# Reading a nanobody interface on a four-helix bundle

The target is a four-helix bundle protein from Bacillota, possibly a single domain of a larger protein. Its site is a helical surface where nonpolar side chains lie beside charged ones.

Target sequence: MAEKKKELHLLRHAELFDDALVTVSAHAPKKFRNNIVHDLQITSENIVKSIFWANEYRQSDIQACLKYTKQAEINIRWMTRRLERARRMQCITPVEELDLGGQLATVEEYFAGWSDSNKKLSEELRQEELRKKNL

Starting nanobody (VHH) sequence: EVQLVESGGGVVQPGRSLRLSCAASGFTYDDYDDHWVRQAPGKGLEWIGNIDSGQSTDYNPSLKSLVTISRDDSTNTLYLQMNSLRAEDTAIYYCARSVYYPGVLVPRVYWGKGTLVTVSS

A model of the two together, with the target as the first chain:
Amino acid sequence: MAEKKKELHLLRHAELFDDALVTVSAHAPKKFRNNIVHDLQITSENIVKSIFWANEYRQSDIQACLKYTKQAEINIRWMTRRLERARRMQCITPVEELDLGGQLATVEEYFAGWSDSNKKLSEELRQEELRKKNL
Amino acid sequence: EVQLVESGGGVVQPGRSLRLSCAASGFTYDDYDDHWVRQAPGKGLEWIGNIDSGQSTDYNPSLKSLVTISRDDSTNTLYLQMNSLRAEDTAIYYCARSVYYPGVLVPRVYWGKGTLVTVSS
Repeated sequence: MAEKKKELHLLRHAELFDDALVTVSAHAPKKFRNNIVHDLQITSENIVKSIFWANEYRQSDIQACLKYTKQAEINIRWMTRRLERARRMQCITPVEELDLGGQLATVEEYFAGWSDSNKKLSEELRQEELRKKNL
Repeated sequence: EVQLVESGGGVVQPGRSLRLSCAASGFTYDDYDDHWVRQAPGKGLEWIGNIDSGQSTDYNPSLKSLVTISRDDSTNTLYLQMNSLRAEDTAIYYCARSVYYPGVLVPRVYWGKGTLVTVSS
């Protein structure tokens, strides 16, 4: 018996990016597999994991949610620099960098709105706590 | 709405030259890189080269002697000049623009719809 879950559009796009990155980077020279390619794939995995855990904590622990939200932001920013290095070292082609970059931009578009929503929720909870104390 | 529209494709004979155009519209930010990319039948995407907002170009080494990329900033039109065309140059040719908006983490990438070039005797 399967249970339906509401999908976070951001998480799905991050997973699609990670799938594309793994597929593209699998063709890199063997000598780069355990260093440049591994680091590239770990950076992408950390984006997905940070979004996942931020979402898991959103309702129960807003401070943990904000922590993982910040980790996702850091890894999205870092991912661009890792893609550029992978291209310089010929682990991916210039067009693969362009295409992956576009998919990453889609992830960031969803992330920006969602990150703002998480910060707003944190501020709302803080304001409610202050109102309770002032009663 | 931003848009990139390629034109100038068609059927050409081997050995001839062809110039493709890419008209950019709706872009309000001027820090970007423009690219030409092609896809031959049954093959993956092949990067041809780029031109940045400062008019600096870079090319695929295997195509460098056969192509020239330029842009007229007054008309916001990107060009690809191709010389000594061969049957292997038959492809759909796309332009793409990476825009470096302030305040975003990742450049925004926009693609044209492509224009078909067929090199046939």

All structures and binding effects here are computed estimates, untested by experiment. Residues are numbered sequentially along each chain, without an antibody numbering scheme.

At the start, the binder's framework rests on target Pro94, Val95 and Leu98, the last also touched by His35 of the CDR1 loop. The CDR3 loop covers target Gly102, Leu104 and Ala105 and reaches the acidic pair Glu108 and Glu109. Each trial modifies the running best and is compared with it.

## CDR3 and the target's acidic pair

Is the CDR3 combination V104R and V106H neutral as far as binding goes? No, it is predicted to be highly detrimental. Binder Val104 only grazes target Glu108, but binder Val106 packs against target Leu104, Ala105 and Glu108, hydrogen-bonding to the last through its backbone. The variant cannot be placed reliably on the target. Polar histidine may suit this largely nonpolar spot poorly, though the arginine could also be responsible.

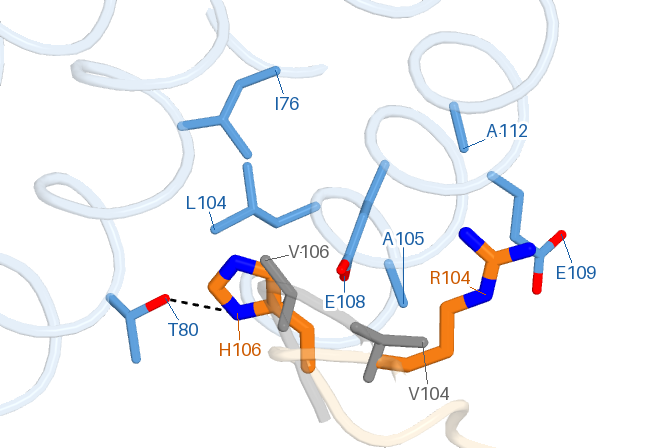
V106H and V104R are shown near target Leu104, Ala105 and Glu108, with old side chains gray, new ones orange and target residues blue. Throughout, dashed lines are the polar contacts of just the one model drawn; the discussion ignores those that don't recur across predictions.

How do V106E and R108Y affect recognition of the target? Predicted recognition suffers greatly. Binder Arg108 forms salt bridges with target Glu108 and Glu109, which tyrosine cannot make, while glutamate at binder position 106 would add negative charge near those acids. Electrostatics is a plausible cause, but no dependable bound structure emerges to confirm it.

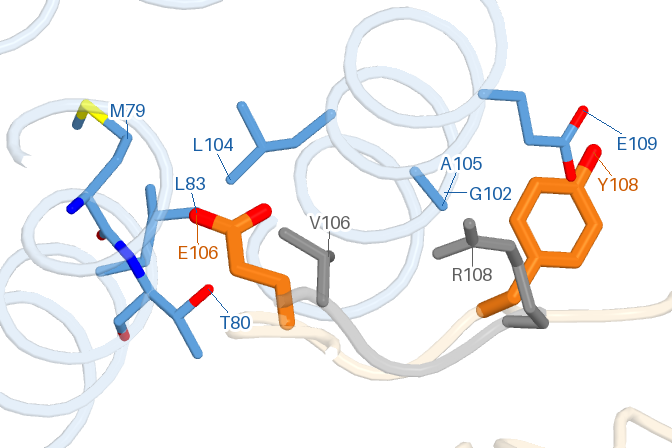
V106E and R108Y are laid onto the earlier design's pose, near target Leu104, Ala105 and Glu109.

Does V104Y make a better binder, a worse one or an equivalent one? A better one, by prediction. Where valine hardly reaches target Glu108, tyrosine packs against it, and binder Val106 gains contact with target Ile76. The longer aromatic side chain probably covers the glutamate's carbon stem more fully. This variant becomes the running best.

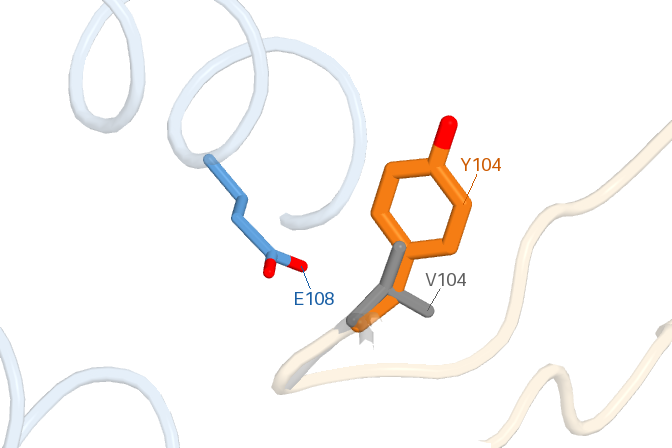
V104Y is shown beside target Glu108.

Do V106L and V109L damage the interface? Yes, binding is expected to suffer severely. Binder Val106 now touches target Ile76, Leu104, Ala105 and Glu108, while binder Val109, farther along CDR3, lies against target Leu98 and Gly102. Leucine keeps the nonpolar chemistry, yet the variant finds no convincing placement. The extra length may be hard to accommodate so close to the helix.

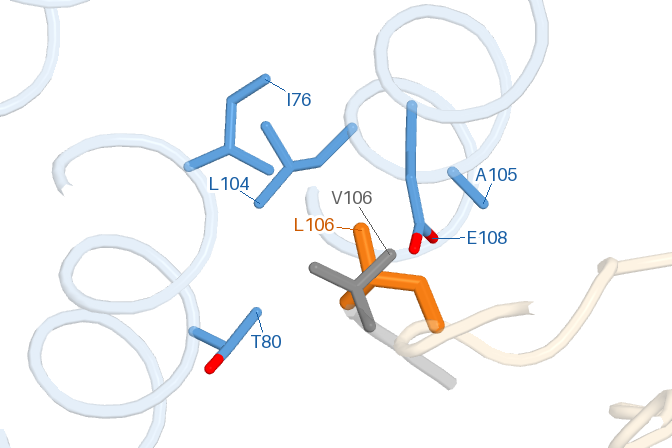
V106L is shown among target Ile76, Leu104, Ala105 and Glu108.

Might the variant with V106K, R108M and V109Y bind more poorly? Yes, much poorer binding is expected. The two valines lying against the target helix become a charged chain and a large ring, and methionine cannot replace arginine's salt bridges to target Glu108 and Glu109. Any of these could matter, and the bound arrangement is too uncertain to reveal new contacts.

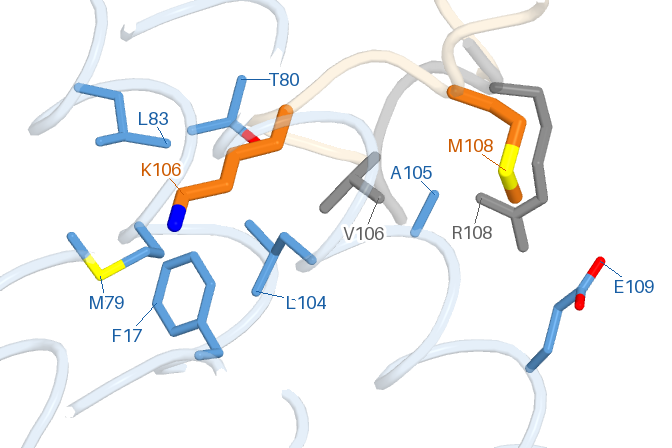
V106K and R108M are superimposed on the earlier design's pose, near target Thr80, Leu104, Ala105 and Glu109.

Is the variant with Y29F and Y104S predicted to bind more strongly? No, it appears much weaker. Binder position 29, in CDR1, makes no lasting target contact with either side chain. Serine at binder position 104 only brushes target Glu108, and binder Arg108 loses both its salt bridge to that residue and its packing on target Ala105. This points toward Y104S, although an indirect effect of Y29F remains possible.

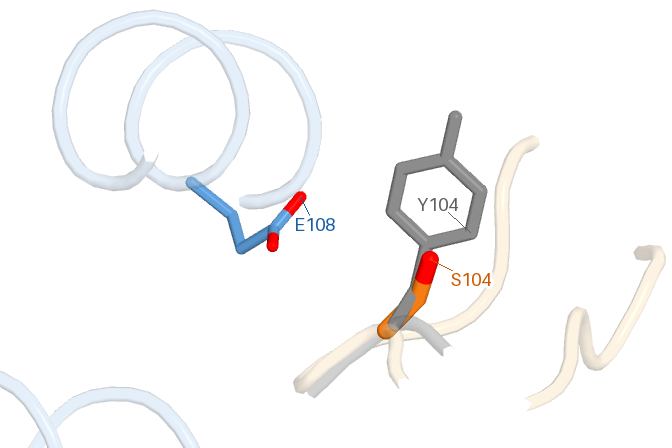
Y104S is shown beside target Glu108.

## CDR3 around target Ile76 and Arg77

Are S98V and L105A, both in CDR3, neutral for binding? No, together they are predicted to be beneficial. Binder position 98 just skims target Leu98 before and after. Binder Leu105 packs against target Glu73, Ile76 and Glu108, whereas alanine touches target Arg77 and keeps the backbone hydrogen bond to Glu108. Binder Val106 also loses target Ile76, so the contacts do not readily explain the gain. Both substitutions carry forward.

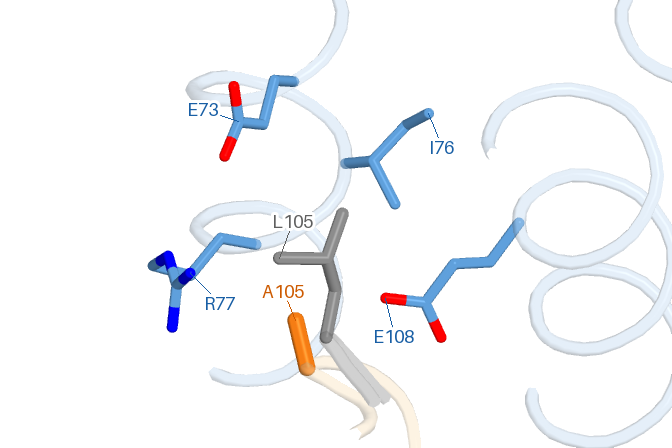
L105A is shown with target Glu73, Ile76, Arg77 and Glu108.

What do A105F and R108K do to recognition? Modeled recognition suffers. Phenylalanine keeps alanine's contacts and adds packing on target Glu73 and Glu108, but binder Pro107 leaves target Thr80. Lysine retains the salt bridge to target Glu109 while losing Glu108 and Ala105. Arginine's broad, forked end may span the acidic pair better than lysine's single amino group, though this trial does not separate the substitutions.

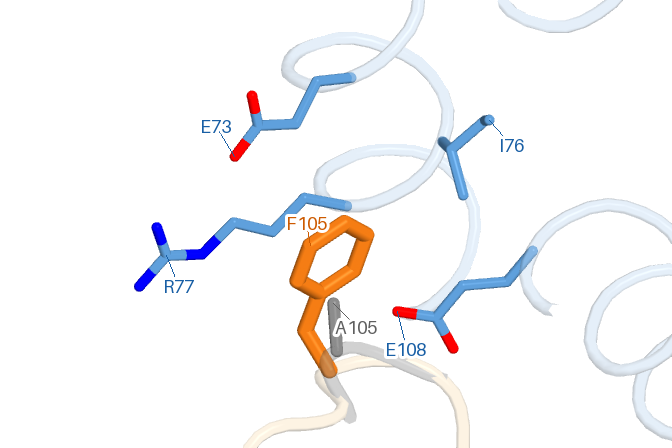
A105F is shown with target Glu73, Ile76, Arg77 and Glu108.

With A105D, V106E and P107N, is the binder better, worse or equivalent? It is predicted to be far worse. The original stretch is nonpolar and packs against target Arg77, Thr80, Leu104, Ala105 and Glu108. Its replacement yields no trustworthy complex, perhaps because polar groups are costly to bury and the new acids repel target Glu108.

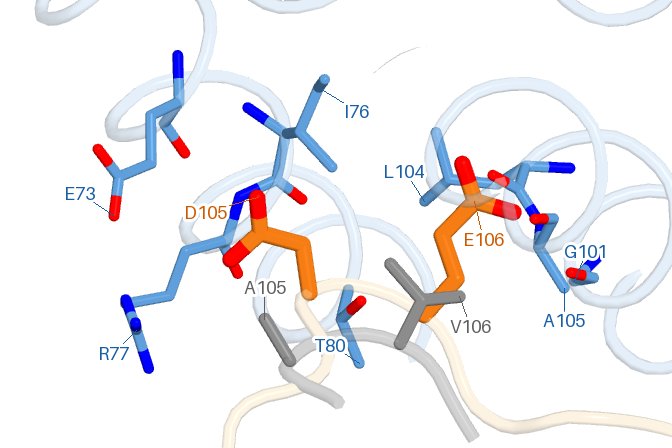
A105D and V106E are laid onto the earlier design's pose, near target Arg77, Thr80, Leu104 and Ala105.

Does A105I alone harm the interface? No, predicted binding holds at about the same level. Isoleucine preserves alanine's contacts and adds packing on target Glu73, Ile76 and Glu108, while binder Pro107 again loses target Thr80. The gain and loss may cancel, so touching more of the target need not help. The running best keeps alanine.

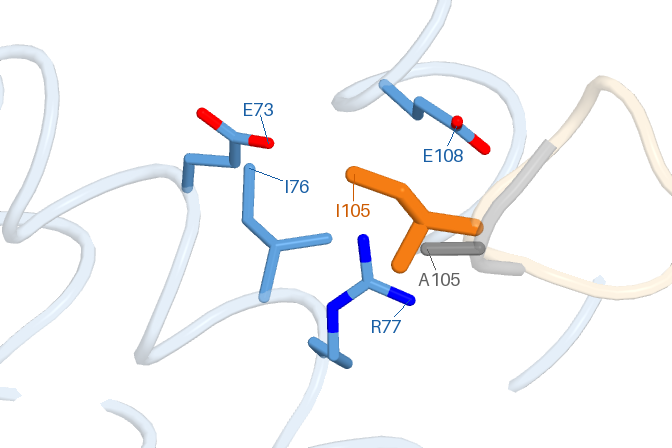
A105I is shown with target Glu73, Ile76, Arg77 and Glu108.

## The surface around target Thr80, Leu98 and Gly101

Might V106I with V109L weaken binding? Yes, it is expected to be far weaker. Isoleucine keeps valine's contacts and adds target Ile76, while leucine touches target Leu98 as well as Gly102. Elsewhere, however, binder Pro107 loses target Thr80 and framework Trp111 loses target Leu98. The larger side chains may prop neighboring parts of the binder away from the surface.

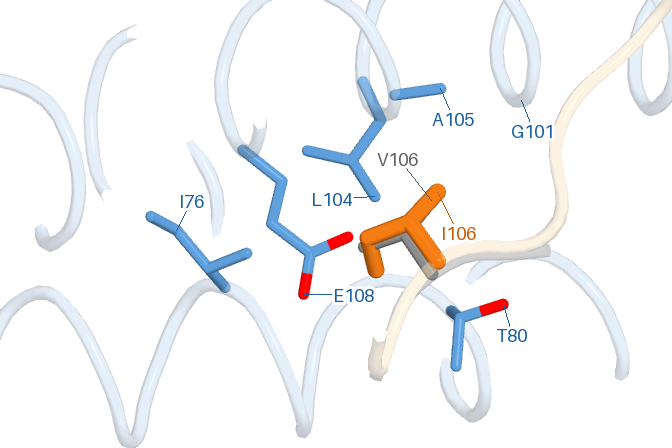
V106I is shown among target Ile76, Thr80, Leu104, Ala105 and Glu108.

Is the variant with D33N, V98L and P107I predicted to bind more strongly? Yes, it appears stronger in the model. Binder Leu98 packs against target Glu97, where valine merely brushed target Leu98. Binder Ile107 keeps proline's contact with target Thr80 and extends to Gly101 and Leu104. Binder position 33, in CDR1, has no steady contact either way.

The rest of the interface adjusts too. Binder Tyr100 gains packing on target Thr80 and Glu84 and a hydrogen bond to Glu97. Binder Tyr104 loses its packing on target Glu108, binder Ala105 loses its backbone bond to that residue, and framework Val37 leaves target Val95. A closer fit between the helices plausibly outweighs these losses, though no single substitution can take the credit. All three join the running best.

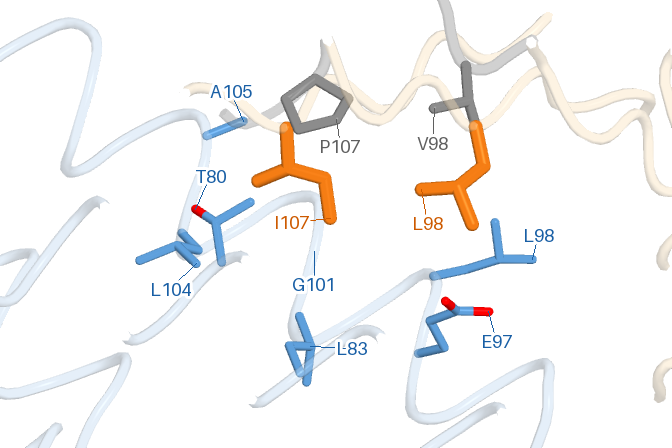
P107I and V98L are shown with target Thr80, Glu97, Gly101 and Leu104.

Is pairing I107N with R108Y a neutral change? No, the computed effect is strongly detrimental. Asparagine trades isoleucine's packing for a hydrogen bond to target Glu84, and tyrosine rests on target Ala105 without arginine's salt bridges. Binder Leu98 leaves target Glu97, and binder Tyr100 loses its hydrogen bond there and its contact with target Thr80. Packing gained on target Val95, Leu98 and Leu104 apparently cannot compensate.

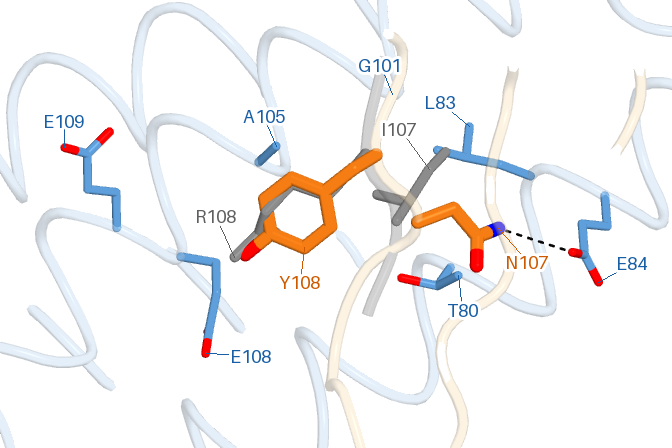
I107N and R108Y are shown with target Thr80, Glu84, Ala105, Glu108 and Glu109.

How does recognition respond to H35W, L98Y and I107W? It is predicted to suffer badly. Binder His35 sits against target Leu98, binder Leu98 against target Glu97, and binder Ile107 against target Thr80, Gly101 and Leu104. Larger rings may overfill these occupied spaces, but the variant has no reliable placement in which to check.

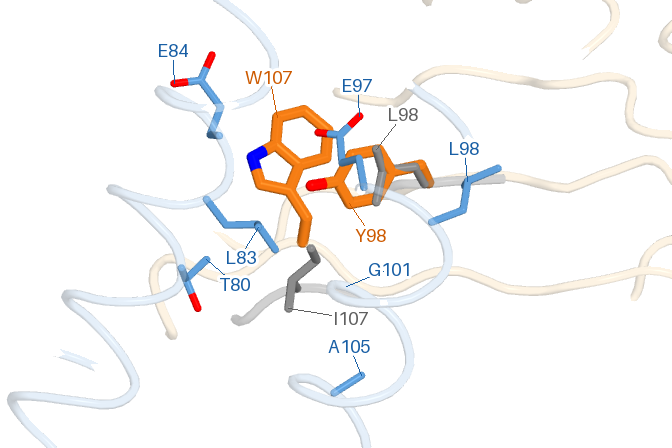
I107W and L98Y are superimposed on the earlier design's pose, near target Thr80, Glu97, Leu98 and Gly101.

Do Y100A and V106K give a better, worse or equivalent binder? A worse one, by prediction. Alanine gives up tyrosine's packing on target Thr80, Glu84 and Glu97, along with the hydrogen bond to Glu97. Lysine touches target Glu108 as valine did, while binder Arg108 loses packing on target Glu109. New contacts from binder Leu98 to target Leu98 and binder Tyr104 to target Thr80 seem insufficient. The missing ring is a likely contributor, but lysine may share the blame.

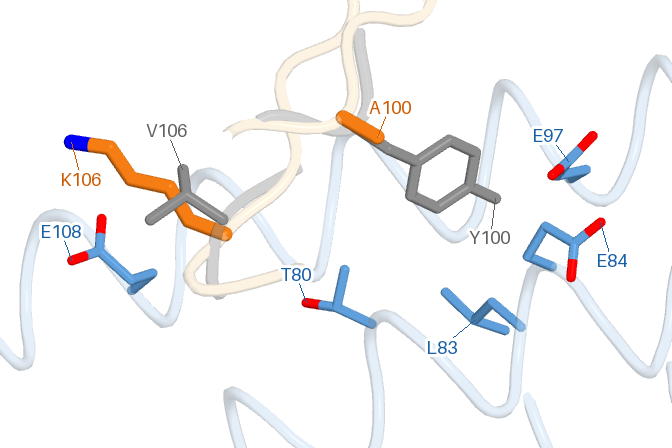
Y100A and V106K are shown with target Thr80, Glu84, Glu97 and Glu108.

## The whole interface

The overall best design carries D33N, S98L, V104Y, L105A and P107I relative to the start. It is predicted to bind far better, with a confidently modeled interface.

Final sequence: EVQLVESGGGVVQPGRSLRLSCAASGFTYDDYNDHWVRQAPGKGLEWIGNIDSGQSTDYNPSLKSLVTISRDDSTNTLYLQMNSLRAEDTAIYYCARLVYYPGYAVIRVYWGKGTLVTVSS

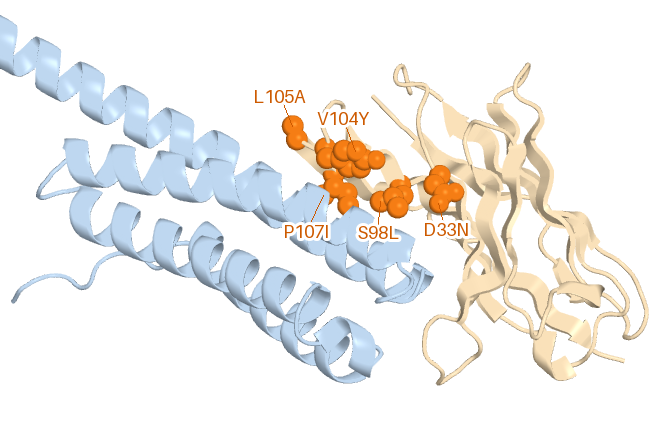
The final complex is shown with the target pale blue, the binder pale orange and side chains that differ from the start as orange spheres.

The predictions favor closely fitted nonpolar side chains in CDR3: binder Leu98 against target Glu97, Ile107 against target Thr80, Gly101 and Leu104, and compact valines at binder positions 106 and 109. They also favor tyrosines at binder position 100, which hydrogen-bonds to target Glu97, and position 104, which ends up against target Arg81 and Glu84. Binder Arg108 pairs with target Glu108 and Glu109, while alanine suffices at binder position 105. Binder His35, Leu45, Trp47 and Trp111 cover the nonpolar patch at target Pro94, Val95 and Leu98.

The predictions disfavor acids in binder positions 105 and 106, a polar residue at 107, extra bulk at 106 and 109, large rings together at 35, 98 and 107, and replacement of Arg108 or of Tyr100 or Tyr104. Only V104Y and A105I were tried alone, so the other preferences are inferences from combined substitutions.